# Side-chain swaps in a nanobody against an XRE family regulator

A glutamate stood out on one helix of the target, its acidic side chain set beside a nonpolar patch of valine and leucine. The target was a DNA-binding XRE family transcriptional regulator from Bacteroidota, and the binder was a nanobody.

Target sequence: MLFSEKIKQLREERSMPQRLPAAELEIDTATYCKIERGDRRAKRNQVTTLSKIFKVNEEELVVLWLADQIMTLVENDKQVAAKALEIVKQNV

Starting nanobody: EVQLVESGGGLVQPGGSLTLSCAASGSVTSNDDMAWYRQAPGKKRELVAGIGFFDSTNYADSVKGRFTISRDNAKNSVYLQMNSLRAEDTAVYYCAVNTFARPFKFHWGQGTLVTVSS

Predicted complex (target, then binder):
């Protein structure tokens, strides 16, 4: 969700149609639309390509892309998620 | 709740300089993206400058080399230094924040008017 919303914002503030990033990613526009909606997760190499298309810091996009995956992973265990993340933080 | 207060707008001659400030309060952290947008009469709002949470900056082509965005995380503030101002820079300038809490939210300030005229 965070990654998808950020990518949509970056494209719209550049007045760019979806077909442009879709073409650079070598996917059809329908597949690109699913990525922007959060219905399909971008592959790691697609995150790199999107950072180049939008001329933004790749690492900032990767943080959001990772955060979405972690939020999905812990979504049904919120009560203990914070503790698990503290343990992870100590080891990364 | 995020509140954004812009300041520093005003009347300036072509070639002059202004510094815009935006104080953010509420649920804003160093993990949030900040930006300045502007809207001239009869035109769509456009991005002027953005700064990400790793302090990466990006600028509209029309302001590159003339404008500088910066942030002070201790004060939850973002600044826009505007140099070599031109008549076409006349607009209402809006501070904006992306908060990456759930849900994802984009927040705007009230705007500050910059007028570049002789």
């Amino acid at each position: 969700m965070l990654f998808s919303e950020k990518i949509k914002q970056l494209r719209e503030e550049r007045s760019m149609p979806q077909r442009l990033p879709a073409a650079e990613l070598e996917i059809d526009t329908a597949t690109y639309c699913k990525i922007e909606r959060g219905d399909r997760r971008a592959k790691r190499n697609q995150v790199t390509t999107l950072s180049k298309i939008f001329k933004v810091n790749e690492e900032e996009l990767v943080v959001l892309w990772l955060a979405d995956q972690i939020m999905t992973l812990v979504e049904n265990d919120k009560q203990v998620a914070a503790k698990a993340l503290e343990i992870v933080k100590q080891n990364v | 709740e995020v509140q954004l207060v812009e300041s520093g707008g005003g009347l300036v001659q072509p070639g002059g300089s202004l510094t815009l400030s935006c104080a953010a309060s509420g649920s804003v952290t160093s993990n949030d993206d900040m930006a300045w947008y502007r809207q001239a009469p009869g035109k769509k709002r456009e991005l002027v400058a953005g700064i990400g949470f790793f302090d990466s900056t990006n600028y509209a082509d029309s302001v590159k080399g003339r404008f500088t965005i910066s942030r002070d995380n201790a004060k939850n503030s973002v600044y826009l230094q505007m140099n070599s101002l031109r008549a076409e820079d006349t607009a209402v300038y809006y501070c904006a924040v992306n908060t990456f809490a759930r849900p994802f939210k984009f927040h705007w300030g009230q705007g500050t008017l910059v007028t570049v005229s002789s």

All structures and binding outcomes here were computed, and only experiments could confirm them. Residues are numbered sequentially along each chain, not by an antibody scheme. Each trial altered the nanobody and was compared with the running best, initially the starting design.

## Trial 1: Positions 98 and 100

Two swaps were made in CDR3: asparagine 98 to aspartate and phenylalanine 100 to tyrosine. Asn98 had hydrogen-bonded to target Gln9, while Phe100 had rested against target Leu2 and Leu64. The variant ranked far lower. It could not be placed reliably on the target, and neither swap could be blamed alone.

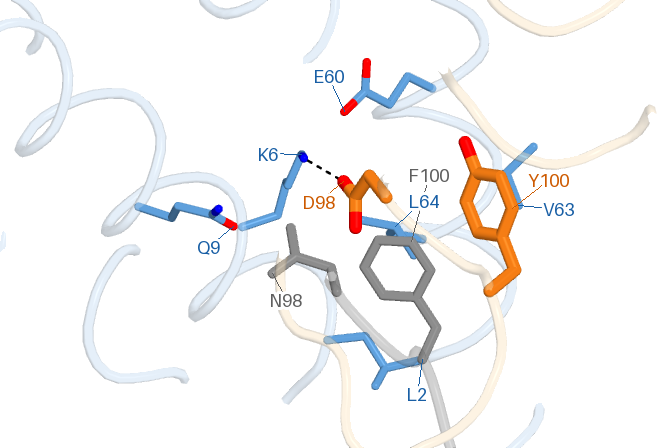
Asparagine 98 to aspartate and phenylalanine 100 to tyrosine, with old side chains gray, new ones orange, and target residues including Leu2, Gln9 and Leu64 blue. The close-ups each come from a single predicted structure, whose polar contacts are dashed; only those that persist from model to model count as bonds in the text.

## Trial 2: Position 33

Changing aspartate 33 to serine altered a CDR1 residue that formed a salt bridge with target Lys6 and lay near the like-charged target Glu60. The result was a far poorer predicted binder, with no dependable pose. The salt bridge probably mattered more than any relief from repulsion.

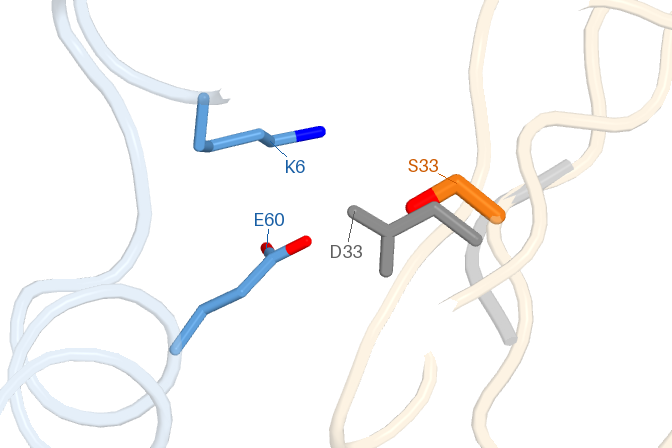
Aspartate 33 to serine, beside target Lys6 and Glu60.

## Trial 3: Position 56

In CDR2, the swap of serine 56 to leucine replaced a residue that touched target Asn57 and hydrogen-bonded to target Glu60. This design ranked far lower, and its position was uncertain. Leucine has no hydroxyl to offer and may have crowded this polar spot.

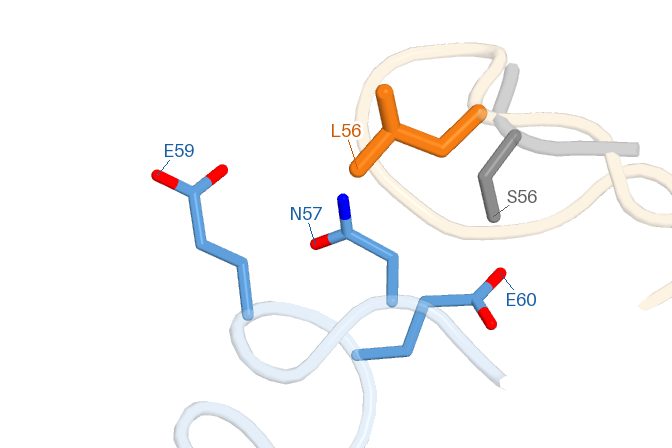
Serine 56 to leucine, near target Asn57, Glu59 and Glu60.

## Trial 4: Position 33

Swapping aspartate 33 to lysine reversed the charge of the residue paired with target Lys6. Predicted binding was much poorer, and no reliable complex emerged. Two lysines would probably repel, and both swaps here suggested a need for negative charge.

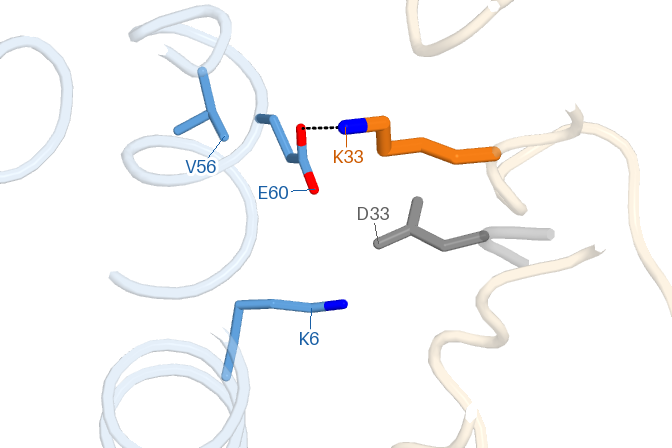
Aspartate 33 to lysine, with target Lys6, Val56 and Glu60.

## Trial 5: Position 53

This trial changed phenylalanine 53 to valine in CDR2. Phe53 had lain against target Glu60, Val63 and Leu64, with a backbone hydrogen bond to Glu60. The variant ranked far lower and lacked a trustworthy pose. Valine, although nonpolar, was probably too short to cover the patch.

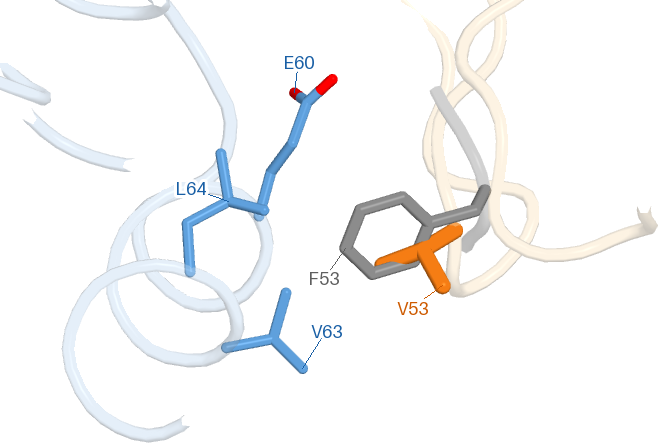
Phenylalanine 53 to valine, facing target Glu60, Val63 and Leu64.

## Trial 6: Positions 53 and 98

The swaps of phenylalanine 53 to glutamate and asparagine 98 to serine changed both that ring and the partner of target Gln9. Together they gave a far poorer predicted binder, without a credible placement. An acid beside target Glu60 was a plausible cause, but its effect was not isolated.

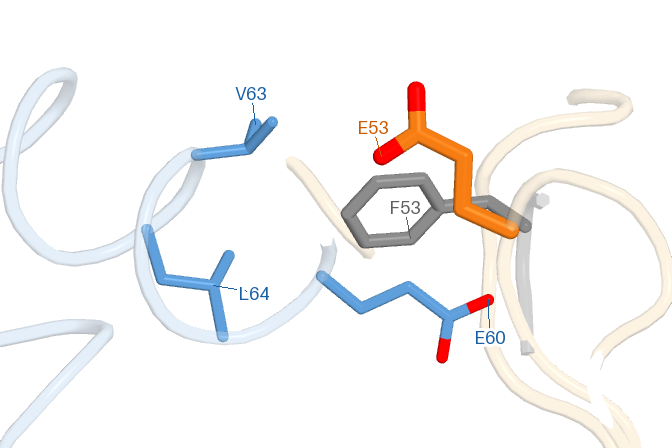
Phenylalanine 53 to glutamate, overlaid on the earlier design's pose, with target Glu60, Val63 and Leu64.

## Trial 7: Positions 98 and 102

Next came asparagine 98 to glycine with arginine 102 to proline. The old CDR3 residues had contacted target Gln9 and Met71, respectively. The pair ranked far lower, leaving the interface unresolved. Either a lost hydrogen bond or a reshaped loop could have been responsible.

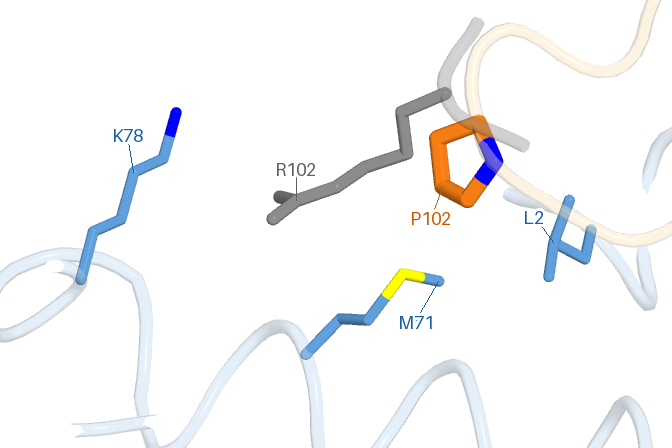
Arginine 102 to proline, superimposed on the earlier design's pose, with target Leu2, Met71 and Lys78.

## Trial 8: Position 54

The swap of phenylalanine 54 to asparagine replaced a CDR2 residue that leaned on target Glu59, Glu60 and Val63 and made a backbone hydrogen bond to Glu60. It produced a much poorer predicted binder whose contacts could not be assigned. A small polar amide probably could not supply the nonpolar packing.

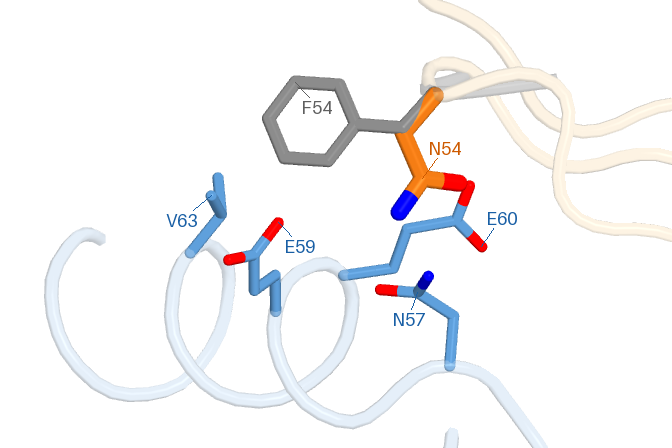
Phenylalanine 54 to asparagine, laid over the earlier design's pose, near target Glu59, Glu60 and Val63.

## Trial 9: Position 54

Changing phenylalanine 54 to leucine replaced the same ring against target Glu59, Glu60 and Val63. This variant ranked higher and became the running best. Leu54 no longer touched Val63 but kept the backbone hydrogen bond and the packing against both glutamates. A smaller nonpolar group may have fitted their methylene stems more comfortably.

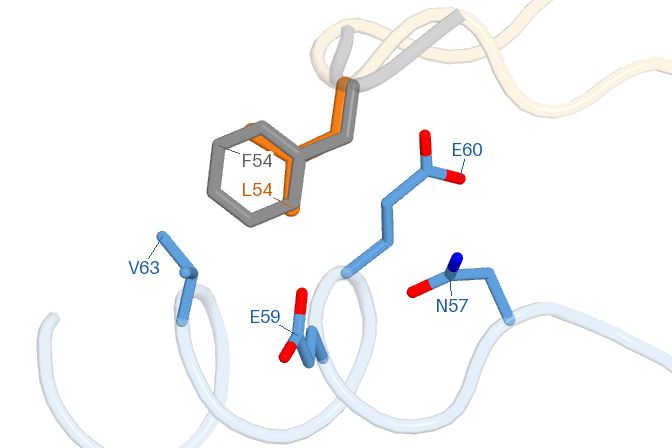
Phenylalanine 54 to leucine, among target Asn57, Glu59, Glu60 and Val63.

## Trial 10: Positions 100 and 102

The Leu54 design received two swaps, phenylalanine 100 to tyrosine and arginine 102 to tryptophan. Phe100 had sat against target Leu2 and Leu64, while Arg102 by now only grazed target Met71. The result was a far better predicted binder, and both swaps were carried forward.

Tyr100 retained both leucine contacts, and Trp102 lay against target Leu2 and Met71. Fuller coverage of this hydrophobic surface probably helped, although the credit could not be divided between the swaps.

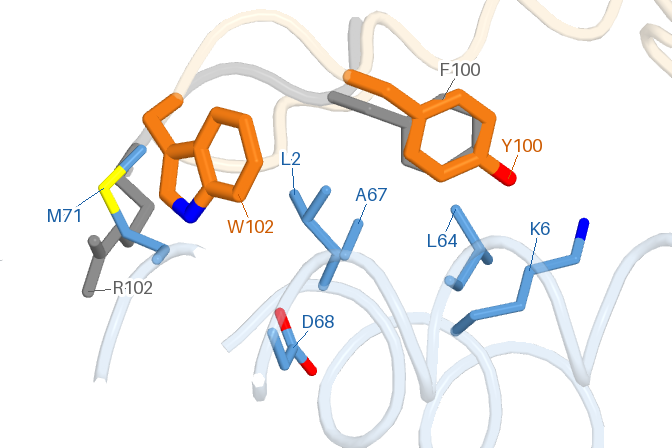
Phenylalanine 100 to tyrosine and arginine 102 to tryptophan, around target Leu2, Leu64 and Met71.

## Trial 11: Position 53

Swapping phenylalanine 53 to tryptophan enlarged the ring that met target Glu60, Val63 and Leu64. The design ranked far lower, with no convincing pose. Taken with the valine result, this suggested a space closely matched to phenylalanine.

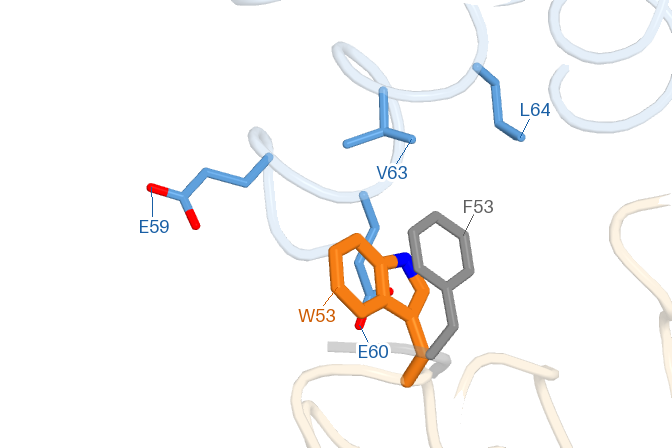
Phenylalanine 53 to tryptophan, with target Glu59, Glu60, Val63 and Leu64.

## Trial 12: Position 98

The hydrogen-bond partner of target Gln9 was changed on its own, from asparagine 98 to glutamate. A far poorer predicted binder resulted. Glu98 traded that bond for a salt bridge with target Lys6. Binder Tyr100 gained a hydrogen bond to the same lysine, while binder Trp102 lost its packing against target Met71. The longer, charged side chain may have disrupted more than it added.

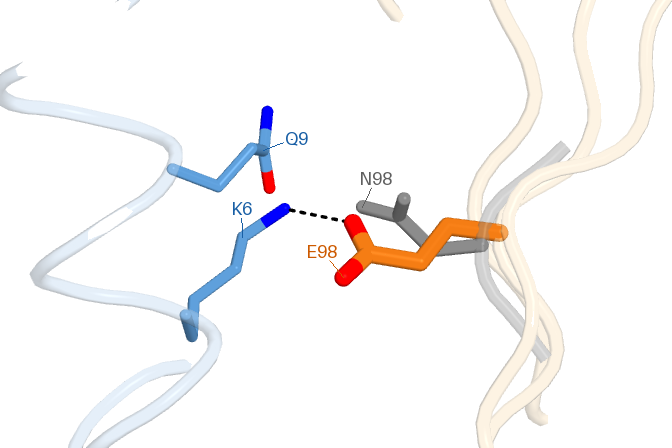
Asparagine 98 to glutamate, beside target Lys6 and Gln9.

## Trial 13: Positions 98 and 103

This trial combined asparagine 98 to aspartate with proline 103 to leucine. Asn98 had bonded to target Gln9, whereas Pro103 had only brushed target Leu2. The variant ranked lower.

Asp98 kept the Gln9 bond and added a salt bridge with target Lys6, while Leu103 remained marginal. Binder Tyr100 gained a hydrogen bond to Lys6, and binder Phe104 gained packing against Lys6 and Gln9. These contacts did not explain the decline. Partly burying a charge may have been costly, but Leu103 could also have contributed.

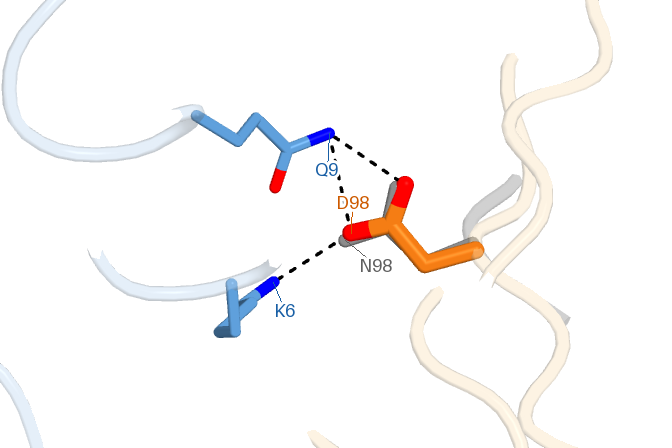
Asparagine 98 to aspartate, with target Lys6 and Gln9.

## Trial 14: Position 103

The swap of proline 103 to glycine changed only the CDR3 residue that skimmed target Leu2. It ranked higher and joined Leu54, Tyr100 and Trp102 in the running best. Gly103 itself scarcely reached Leu2, but binder Phe104 gained packing against target Lys6 and Gln9, while binder Trp102 lost its packing against target Met71. A freer backbone may have let the loop settle more favorably.

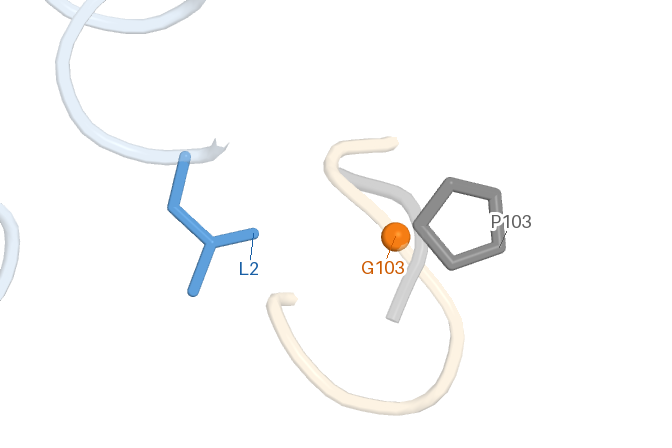
Proline 103 to glycine, near target Leu2.

## Trial 15: Position 55

Changing aspartate 55 to glycine removed a CDR2 side chain in only glancing contact with target Glu60. The ranking was about the same, so the swap was not kept. Gly55 made a backbone hydrogen bond to Glu60, but the position apparently contributed little either way.

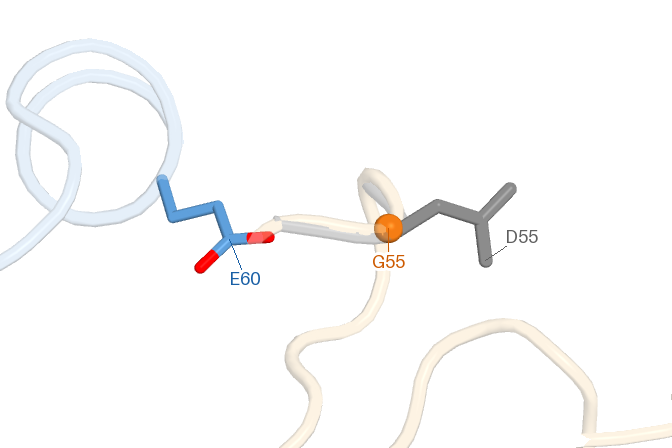
Aspartate 55 to glycine, beside target Glu60.

## Trial 16: Position 104

In CDR3, the swap of phenylalanine 104 to leucine replaced a ring lying across target Glu5, Lys6 and Gln9. Predicted binding was essentially unchanged, and Phe104 stayed. Leu104 preserved those contacts and added a backbone hydrogen bond to Glu5, while binder Tyr100 gained a hydrogen bond to Lys6. Nonpolar bulk seemed sufficient here, with or without a ring.

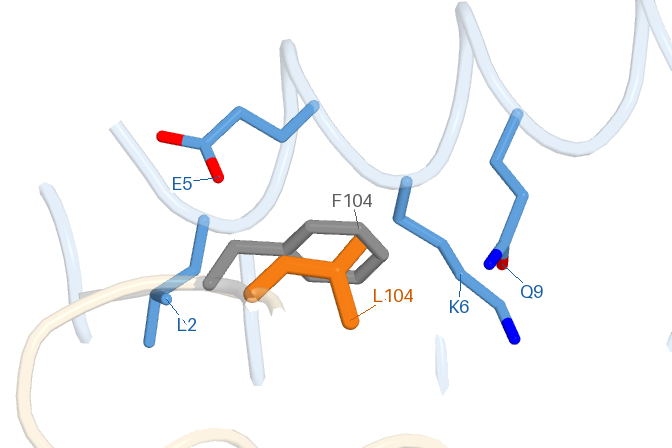
Phenylalanine 104 to leucine, with target Leu2, Glu5, Lys6 and Gln9.

## What the target wants from a binder

The best design overall came from trial 14 and carried Leu54, Tyr100, Trp102 and Gly103. It ranked far higher than the start, and its interface was predicted with confidence.

Final nanobody: EVQLVESGGGLVQPGGSLTLSCAASGSVTSNDDMAWYRQAPGKKRELVAGIGFLDSTNYADSVKGRFTISRDNAKNSVYLQMNSLRAEDTAVYYCAVNTYAWGFKFHWGQGTLVTVSS

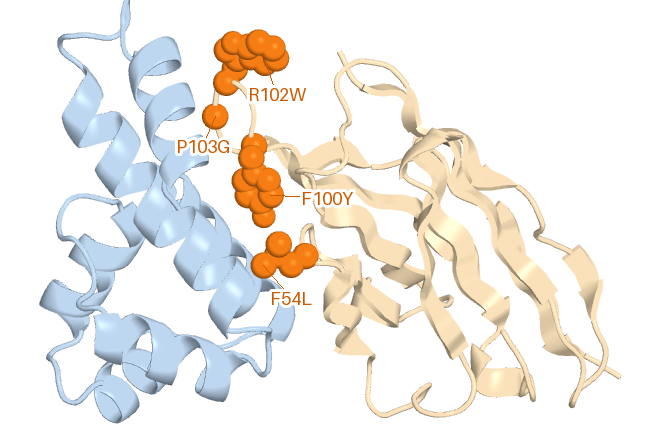
The final complex, with the target pale blue, the binder pale orange, and side chains that differ from the start as orange spheres.

Along the target's first helix, the predictions favored matched polar partners on the binder: acidic Asp33 for target Lys6 and neutral Asn98 for target Gln9. Framework Tyr37 hydrogen-bonded to target Glu13, though it was never varied. Around target Glu60, they favored phenylalanine at binder position 53, leucine at 54 and a small hydrogen-bonding serine at 56.

In CDR3, they favored the aromatic pair Tyr100 and Trp102, with the tyrosine covering target Leu2 and Leu64, followed by a flexible Gly103 and either phenylalanine or leucine at 104.

The predictions argued against removing the binder's acid at 33, resizing the ring at 53, or placing a small polar residue at 54, a bulky nonpolar one at 56 or an acid at 98. Extra salt bridges and hydrogen bonds did not by themselves make a better predicted binder.